# Side-chain recognition in a minibinder for ribose-5-phosphate isomerase B

The target is ribose-5-phosphate isomerase B from Coprococcus.

Target sequence: MKIARGILICGTGIGVSIAANKVPGAYAALVNNVYQAQRAQLSNNANIITLGAQVTGIELAKCLVKEYLSVTFDPESRSMPKVARITEYEKEGK

Starting minibinder: SPDIRRLRRELKKLNLSDRILEMIISIASLLVDRGLSVDVTAVQDDDGTLTVRFRIDERDPKVFVLIPNAKEVRVRLQ

This is the structural model for those sequences.
Amino acid sequence: MKIARGILICGTGIGVSIAANKVPGAYAALVNNVYQAQRAQLSNNANIITLGAQVTGIELAKCLVKEYLSVTFDPESRSMPKVARITEYEKEGK
Amino acid sequence: SPDIRRLRRELKKLNLSDRILEMIISIASLLVDRGLSVDVTAVQDDDGTLTVRFRIDERDPKVFVLIPNAKEVRVRLQ
Repeated sequence: MKIARGILICGTGIGVSIAANKVPGAYAALVNNVYQAQRAQLSNNANIITLGAQVTGIELAKCLVKEYLSVTFDPESRSMPKVARITEYEKEGK
Repeated sequence: SPDIRRLRRELKKLNLSDRILEMIISIASLLVDRGLSVDVTAVQDDDGTLTVRFRIDERDPKVFVLIPNAKEVRVRLQ
């Protein structure tokens, strides 16, 4: 199955997250732990995660990438209304 | 892998700390070992700020972060 996903890394992950979220269709989540890496996809359908190289060590970064890629958003999820609301905001802001 | 060796060689053209270089290589190796096709872009802007993007997709680069006026390295991994 083809899944369009991205991983962005900068010093803190914060600036690249803000910048990515300005691009229409990009939904970026800054993650610092395994739970966030999983919920970025499961609860939020994020197509990008961001990491800070100054914040996250190499072994944790590998783990976060692996966890993020191991899960897939279910369109029938209870989280779908919240995800759709974010998409609505994007369309309203043009 | 030959693609990982090439990525390392290309990344050394940028001014990266050993720590960041090894982080990029370690993530790239993990992705290749899982059989994923990956585009890696590393971009260093005028002030030396580095941004790295792994794009796990066969077709659609729409999520690329815009970093204007930057040194860029791009390597396709299989």

Every structure and every effect on binding described here comes from computation, not experiment.

Round 1. Predicted affinity for the target after the binder mutation Ser26→Tyr is greatly reduced. Ser26, in the binder's second helix, rests against target Lys62, whereas the tyrosine variant cannot be placed reliably on the target. A large, rigid ring may not fit where the two helices meet. The starting sequence remains the working design.

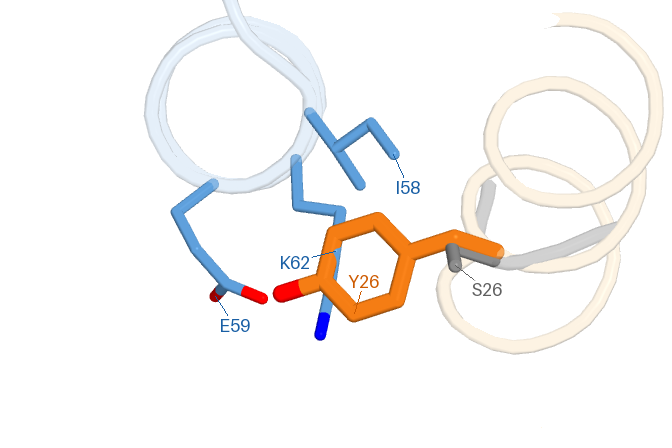
Ser26→Tyr, overlaid on the earlier pose near target Ile58, Glu59 and Lys62, with the old side chain gray, the new one orange and target residues blue. Dashes in these pictures mark polar contacts in a single prediction; the text goes by what most predictions agree on, which may be fewer bonds.

Round 2. Our model suggests that Ile27→Pro severely hinders recognition of the target. Ile27 makes a hydrophobic contact from the second helix to target Val65, and with proline no dependable complex emerges. Proline lacks the amide hydrogen needed for helical hydrogen bonding, so it probably distorts the helix as well as removing that contact. Ile27 stays.

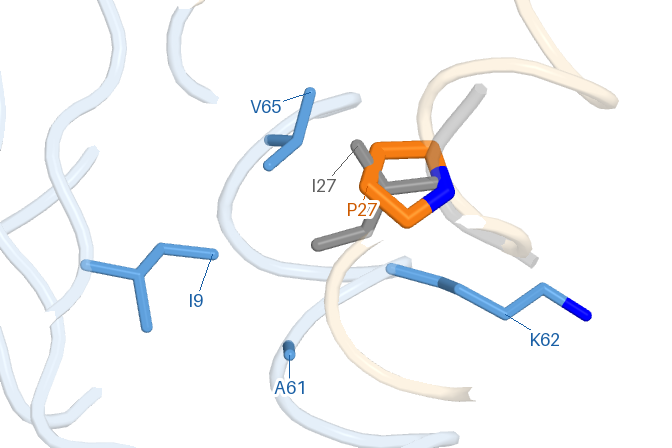
Ile27→Pro, overlaid on the earlier pose near target Ile9, Ala61, Lys62 and Val65.

Round 3. Consider Thr49→Asn with Thr51→Ala: relative to the working design, predicted affinity is raised. Both lie in the binder's second strand, which pairs with a target strand. Position 49 has no persistent target contact before or after. Thr51 grazes target Ile9, Cys10 and Val16, and alanine still grazes Ile9 and Val16. A small nonpolar group may suit these neighbors, but the contacts neither explain the gain nor assign it to one mutation. Both enter the working design.

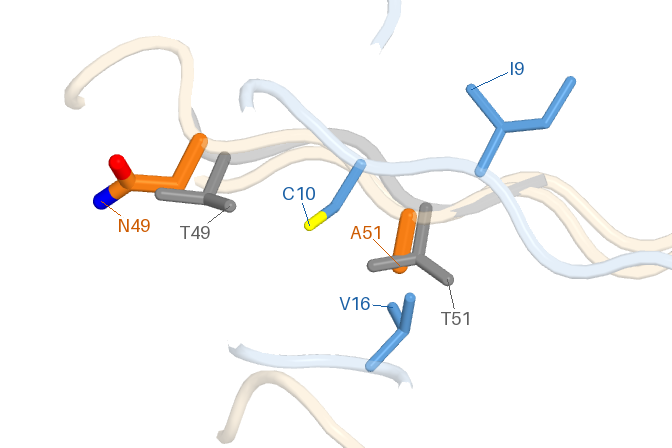
Thr51→Ala and Thr49→Asn, with target Ile9, Cys10 and Val16.

Round 4. The modeled complex suggests that Lys62→Tyr in the binder does not appreciably change binding. This loop lysine has no lasting partner on the target, and tyrosine only brushes target Gly25 and Ala26. So glancing a contact probably buries little of the ring. The mutation is not kept.

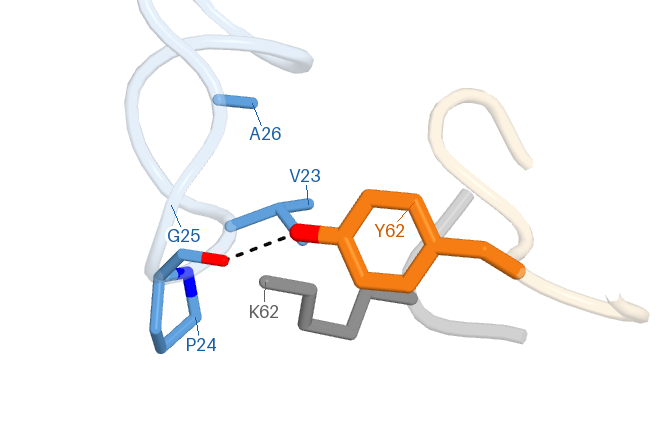
Binder Lys62→Tyr beside target Val23, Pro24, Gly25 and Ala26.

Round 5. The model says Phe64→Trp leaves the interface about as strong as before. From a binder loop, Phe64 lies against target Leu8, Ala19, Ala20 and Val23, a hydrophobic patch that tryptophan does not hold. Meanwhile binder Asp57 and Asp60 meet target Ala4, and Asp60 hydrogen-bonds to the backbone of target Arg5. These gains may offset the loss. The working design keeps Phe64.

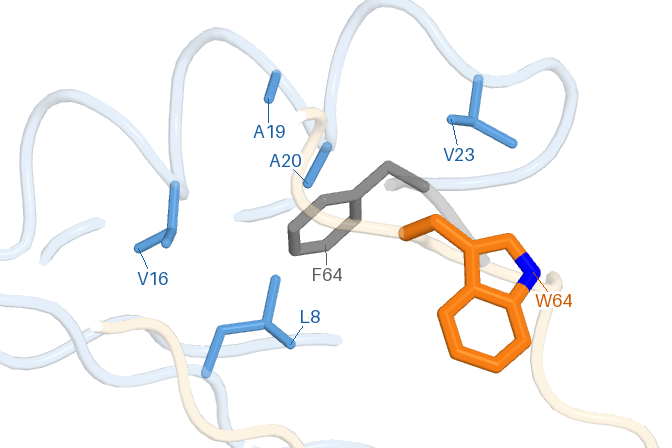
Phe64→Trp, with target Leu8, Val16, Ala19, Ala20 and Val23.

Round 6. Computed affinity after Asp60→Val is improved. In the working design this loop aspartate makes no sustained target contact, while valine nestles against target Ala4, Arg5 and Ile48. Binder Leu36 and Ile56 also gain contact with target Ile3, and binder Asp57 with target Ala4. Exchanging a carboxylate, which is costly to remove from water, for a compact hydrocarbon plausibly lets the loop settle onto the target's N-terminal segment. Val60 is carried forward.

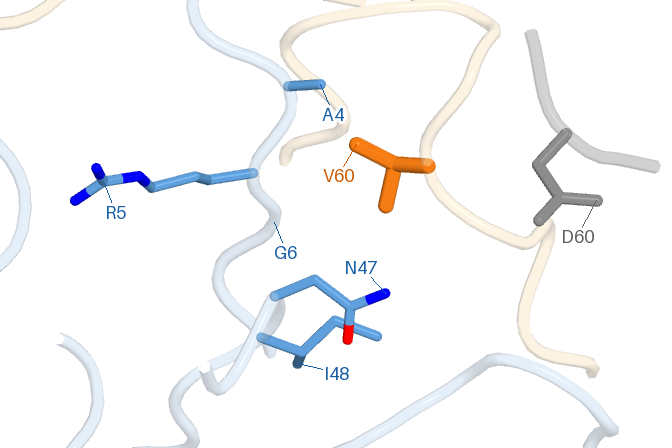
Asp60→Val, with the old binder overlaid on the new pose near target Ala4, Arg5 and Ile48.

Round 7. Our model suggests that Leu30→Tyr, Arg34→Val and Arg59→Val together strongly hinder recognition. In the second helix, Leu30 contacts target Lys62 and Lys66, and tyrosine shifts to Val65 and Lys66. Val34 loses the arginine's contact with target Lys66. In the loop, Val59 gives up a hydrogen bond to the backbone of target Lys2 and keeps only a faint contact with Ala4. Nearby, binder Ile56, Val60 and Pro61 lose packing against target Arg5, Ile48 and Gly25, respectively. The loop may be unseated, but no single mutation can be blamed, and all are dropped.

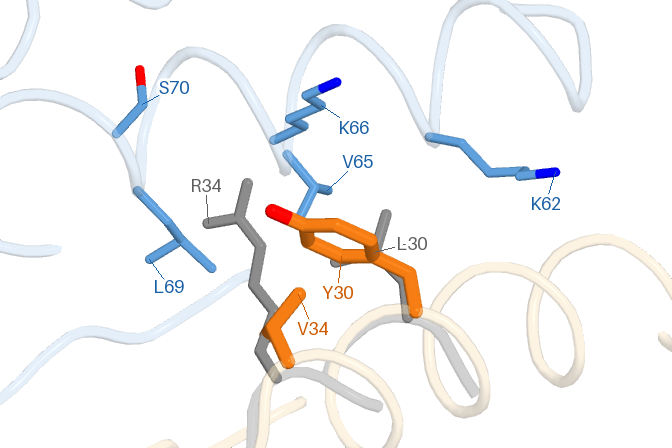
Leu30→Tyr and Arg34→Val, with target Lys62, Val65, Lys66 and Leu69.

Round 8. Consider Ser26→Ile with Arg34→Trp: expected affinity is neither raised nor lowered. Isoleucine keeps the serine's contact with target Lys62 and adds Ile58, while tryptophan keeps target Lys66 and adds Leu69. Binder Arg19 also reaches target Ile58. However, binder Met23 leaves target Gly57, and binder Arg59 loses its hydrogen bond to target Lys2. The added hydrophobic contact brings no net benefit, and neither mutation is retained.

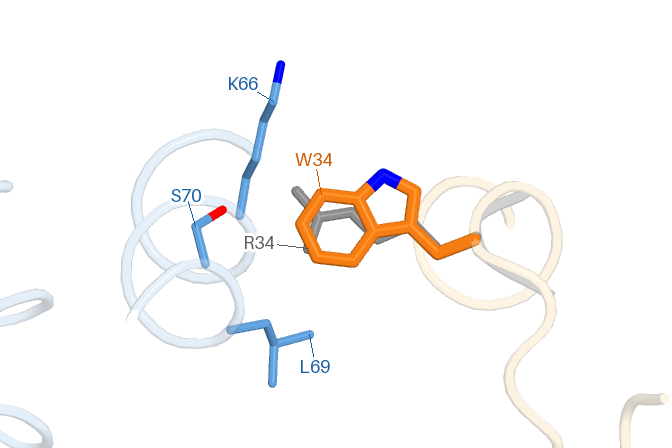
Arg34→Trp beside target Lys66, Leu69 and Ser70.

Round 9. Modeling suggests that Arg19→Val, Ile27→Ala and Phe64→Tyr greatly loosen binding. In the working design, Arg19 hydrogen-bonds from the second helix to the backbone of target Ala53, Ile27 meets target Val65, and Phe64 no longer has a stable target contact. The variant's placement is too uncertain to assign new contacts. Shortening two side chains on the contacting helix is a possible cause, although the three effects cannot be separated. The set is discarded.

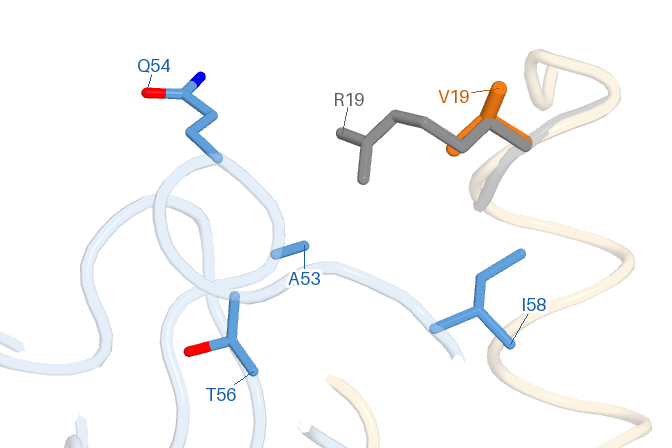
Arg19→Val, overlaid on the earlier pose near target Ala53, Gln54, Thr56 and Ile58.

Round 10. The model says Arg19→Val, Leu50→Lys and Pro61→Glu weaken the interface. Val19 loses the hydrogen bond to target Ala53 and merely skims Ile58. In the second strand, Lys50 grazes target Ile9, Cys10 and Gly11, as leucine does. Glu61 abandons the loop proline's contact with target Gly25 and Ala26. Binder Phe64 regains target Leu8, Ala20 and Val23, but binder Met23, Ile56 and Asp57 lose some packing. Charge beside an uncharged patch and a more flexible loop could each contribute. None of the mutations is kept.

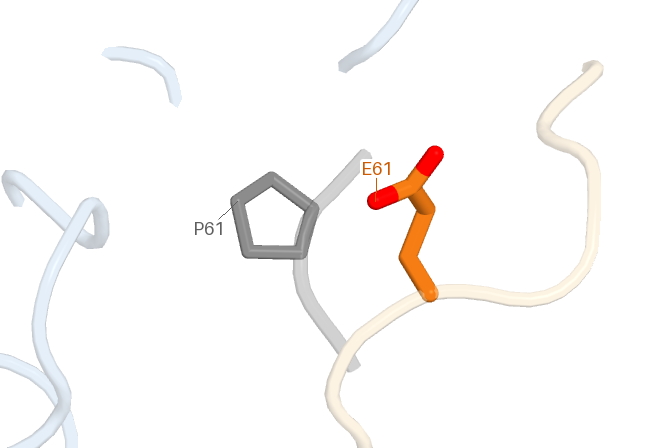
Pro61→Glu, with the old binder overlaid on the new pose and no target residue close enough to draw.

Round 11. Predicted affinity after Ile20→Glu and Leu31→Ala is essentially unchanged. In the second helix, Ile20 rests on target Ala53, and Leu31 lightly touches target Ile7, Val65 and Leu69. Neither replacement maintains a contact. Elsewhere, binder Arg19 and Arg34 gain hydrogen bonds to target Thr56 and Ser70, respectively, while other packing is both gained and lost. The two original side chains appear peripheral to recognition. The working design stands.

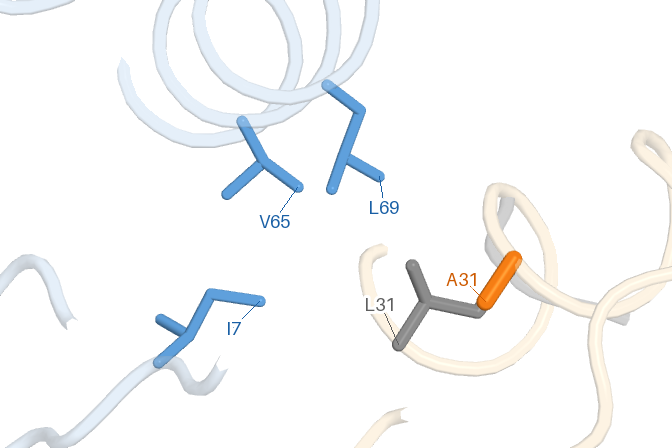
Leu31→Ala, with target Ile7, Val65 and Leu69.

Round 12. Our model suggests that Ser26→Glu with Arg55→Ala has little effect on recognition. Glutamate adds a salt bridge to the existing contact with target Lys62 and reaches Ile58, but it also approaches the negative charge of target Glu59. Strand position 55 grazes target Arg5 either way, and binder Ile27, Arg34 and Leu36 lose contacts. Repulsion and lost packing may cancel the value of the salt bridge. The pair is set aside.

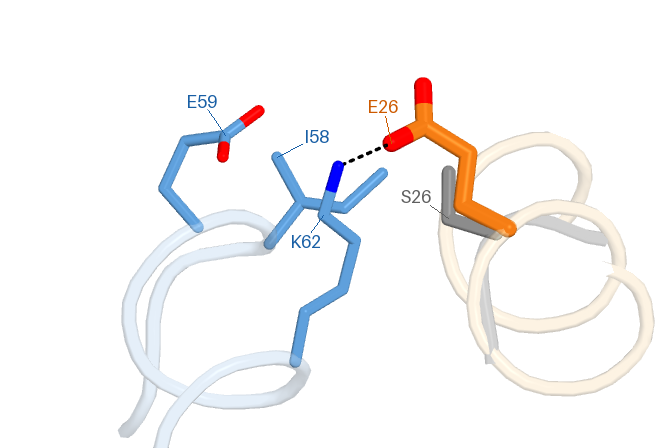
Ser26→Glu beside target Ile58, Glu59 and Lys62.

Round 13. Consider Ile56→Tyr: relative to the working design, computed affinity is sharply lowered. Ile56, in the loop after the second strand, lies against target Ile3 and Arg5 and forms a backbone-to-backbone hydrogen bond with Arg5. Tyrosine keeps both neighbors and adds target Gly6, Ile7 and Leu69. It still hydrogen-bonds to the Arg5 backbone, but the pairing of the two main chains is lost. The ring may displace the binder's backbone, at a cost that the extra contacts do not repay. Ile56 stays.

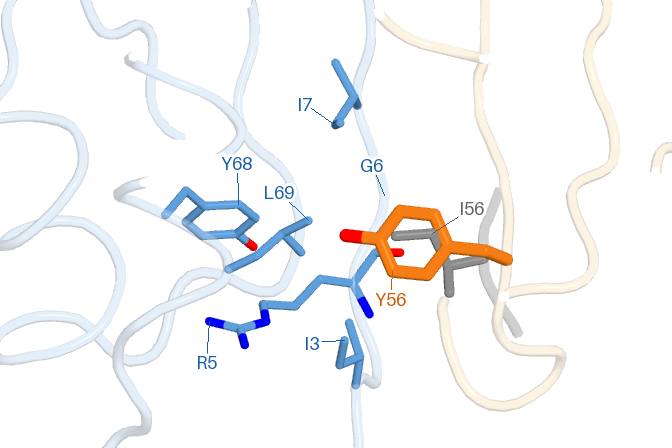
Ile56→Tyr among target Ile3, Arg5, Gly6, Ile7, Tyr68 and Leu69.

Round 14. The modeled complex suggests that Ile20→Gly does not materially change binding. Glycine removes the contact with target Ala53, binder Met23 leaves target Gly57, and binder Arg34 moves from target Lys66 to Leu69. As in round 11, the isoleucine side chain seems dispensable. Its removal offers no advantage and is not adopted.

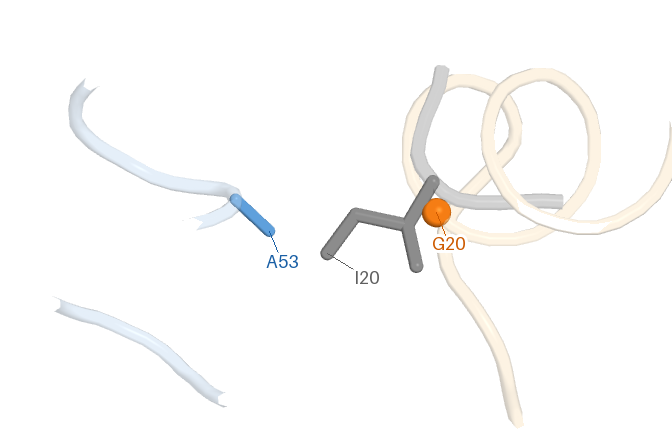
Ile20→Gly beside target Ala53.

Round 15. The model says Leu30→Asp, Ile56→Trp and Arg59→Trp weaken the interface. Asp30 exchanges packing against target Lys62 and Lys66 for a salt bridge with Lys62. Trp56 spreads over target Arg5, Gly6, Ile7 and Leu69, but loses Ile3 and the main-chain bond to Arg5. Trp59 leaves target Lys2 and Ala4 for Val23, Gly25 and Ala26. The lost backbone pairing echoes round 13, though any of the three mutations could contribute. All are rejected.

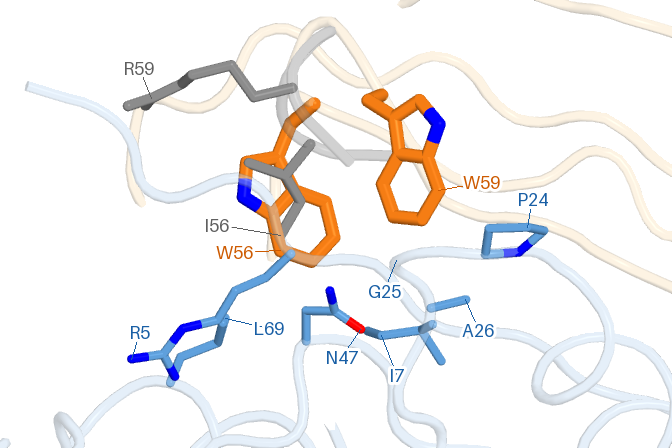
Ile56→Trp and Arg59→Trp, with target Arg5, Ile7, Gly25, Ala26 and Leu69.

Round 16. Expected affinity after Leu36→Glu is about the same. Both residues reach target Ile3 from a binder loop, glutamate perhaps using its methylene groups while its charge stays in water. Binder Leu30 and Arg34 lose target Lys66, and Arg34 gains target Leu69. The working design retains leucine.

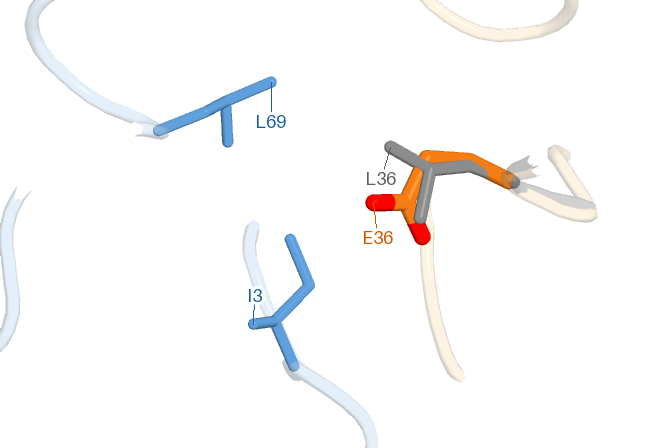
Leu36→Glu, with target Ile3 and Leu69.

Round 17. Our model suggests that Leu50→Phe, Phe64→Pro and Val65→Leu enhance recognition. Where Leu50 only skims target Ile9, Cys10 and Gly11, phenylalanine sits firmly against them. Loop positions 64 and 65, both lacking stable contacts in the working design, now brush target Val23 and Leu8, respectively. Binder Arg19 adds a hydrogen bond to the backbone of target Thr56, while binder Arg34 and Leu36 lose contacts. A flat ring covering the end of the target strand is a plausible explanation, but Phe50 is not tested alone. All three are carried forward.

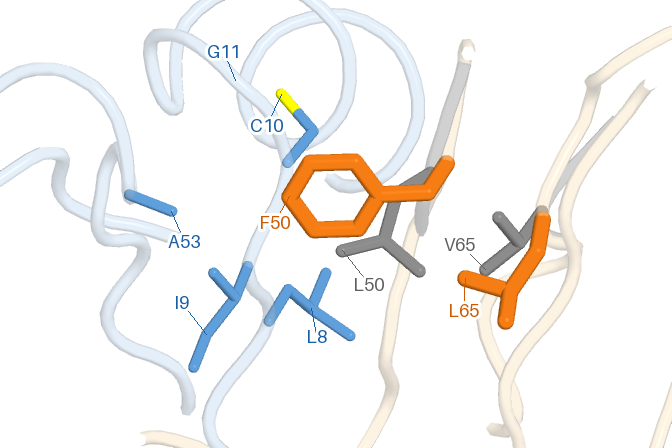
Leu50→Phe and Val65→Leu, with target Leu8, Ile9, Cys10 and Gly11.

Round 18. Consider Val52→Leu, Ile56→Arg and Leu66→Arg: predicted affinity falls far below that of the working design. Leu52 preserves the strand's backbone hydrogen bond with target Ile9 and adds packing there. Arg56 loses the main-chain bond to target Arg5 and only grazes Met1, Lys2, Ile3 and Arg5. Arg66 gives up the loop leucine's slight contact with target Ala19. Disruption at position 56 would fit the earlier variants, although this combination does not isolate it. The mutations are dropped.

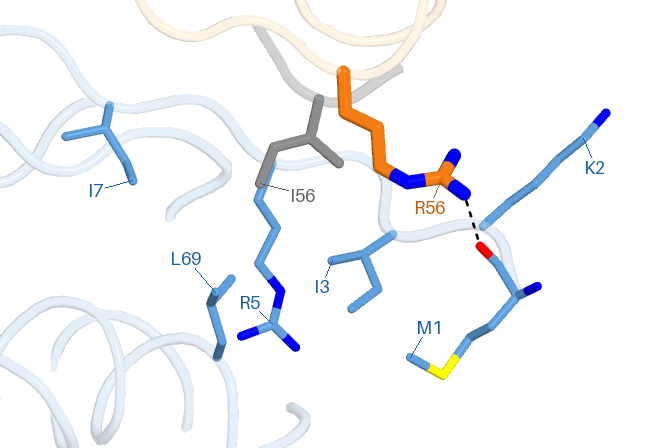
Ile56→Arg near target Met1, Lys2, Ile3 and Arg5.

Round 19. The modeled complex suggests that Arg19→Val leaves binding much as it is. Arginine hydrogen-bonds to the backbone of target Ala53 and Thr56, whereas valine just brushes Ile58. Binder Met23 loses target Gly57, and binder Leu36 regains target Ile3. The hydrogen bonds apparently add little, perhaps because water can replace them. This points toward the accompanying mutations in rounds 9 and 10, although the background sequence differs. Arg19 is retained.

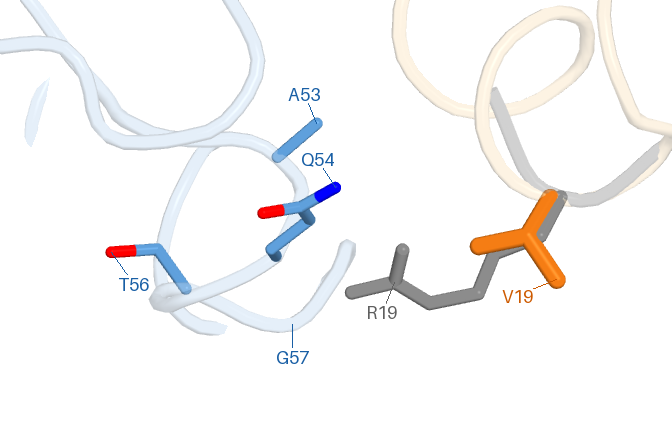
Arg19→Val, with target Ala53, Gln54, Thr56 and Gly57.

The best design in the series is that of round 17, which ranks far above the start in predicted binding. It carries Thr49→Asn, Leu50→Phe, Thr51→Ala, Asp60→Val, Phe64→Pro and Val65→Leu, and its interface is modeled with confidence.

Final sequence: SPDIRRLRRELKKLNLSDRILEMIISIASLLVDRGLSVDVTAVQDDDGNFAVRFRIDERVPKVPLLIPNAKEVRVRLQ

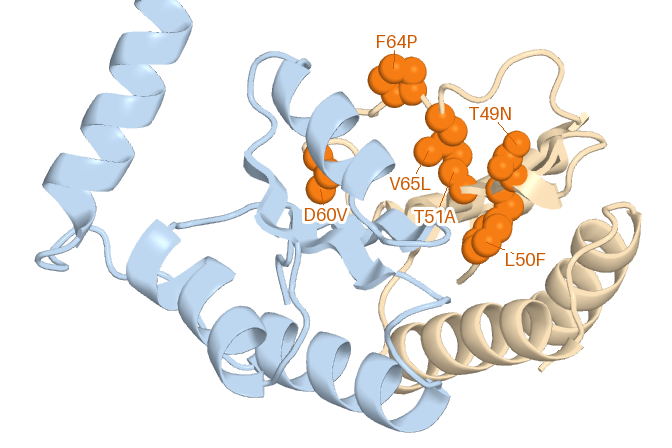
The whole final complex, with the target pale blue, the binder pale orange and the side chains that differ from the start as orange spheres.

The predictions favor a binder that pairs its backbone with the target's: binder Val52, Phe54 and Ile56 hydrogen-bond to target Ile9, Ile7 and Arg5, respectively. Isoleucine is preferred at position 56, where every variant bearing a larger residue fares worse. In the following loop, a compact hydrophobic valine at 60 suits target Ala4, Arg5 and Ile48, and binder Pro61 covers target Gly25 and Ala26. Along the binder strand, an aromatic residue at 50 and a small one at 51 are favored, each in company with other mutations.

The binder's second helix supplies the other main contact surface, with nonpolar Met23, Ile27 and Leu30 against the target helix from Ile58 to Lys66. The predictions argue against proline at binder position 27 and tyrosine at 26, while positions 19, 20, 31 and 36 tolerate the substitutions tried in at least one setting. Variants that add salt bridges to target Lys62 show no computed gain, and extra bulk is best avoided wherever it costs backbone pairing.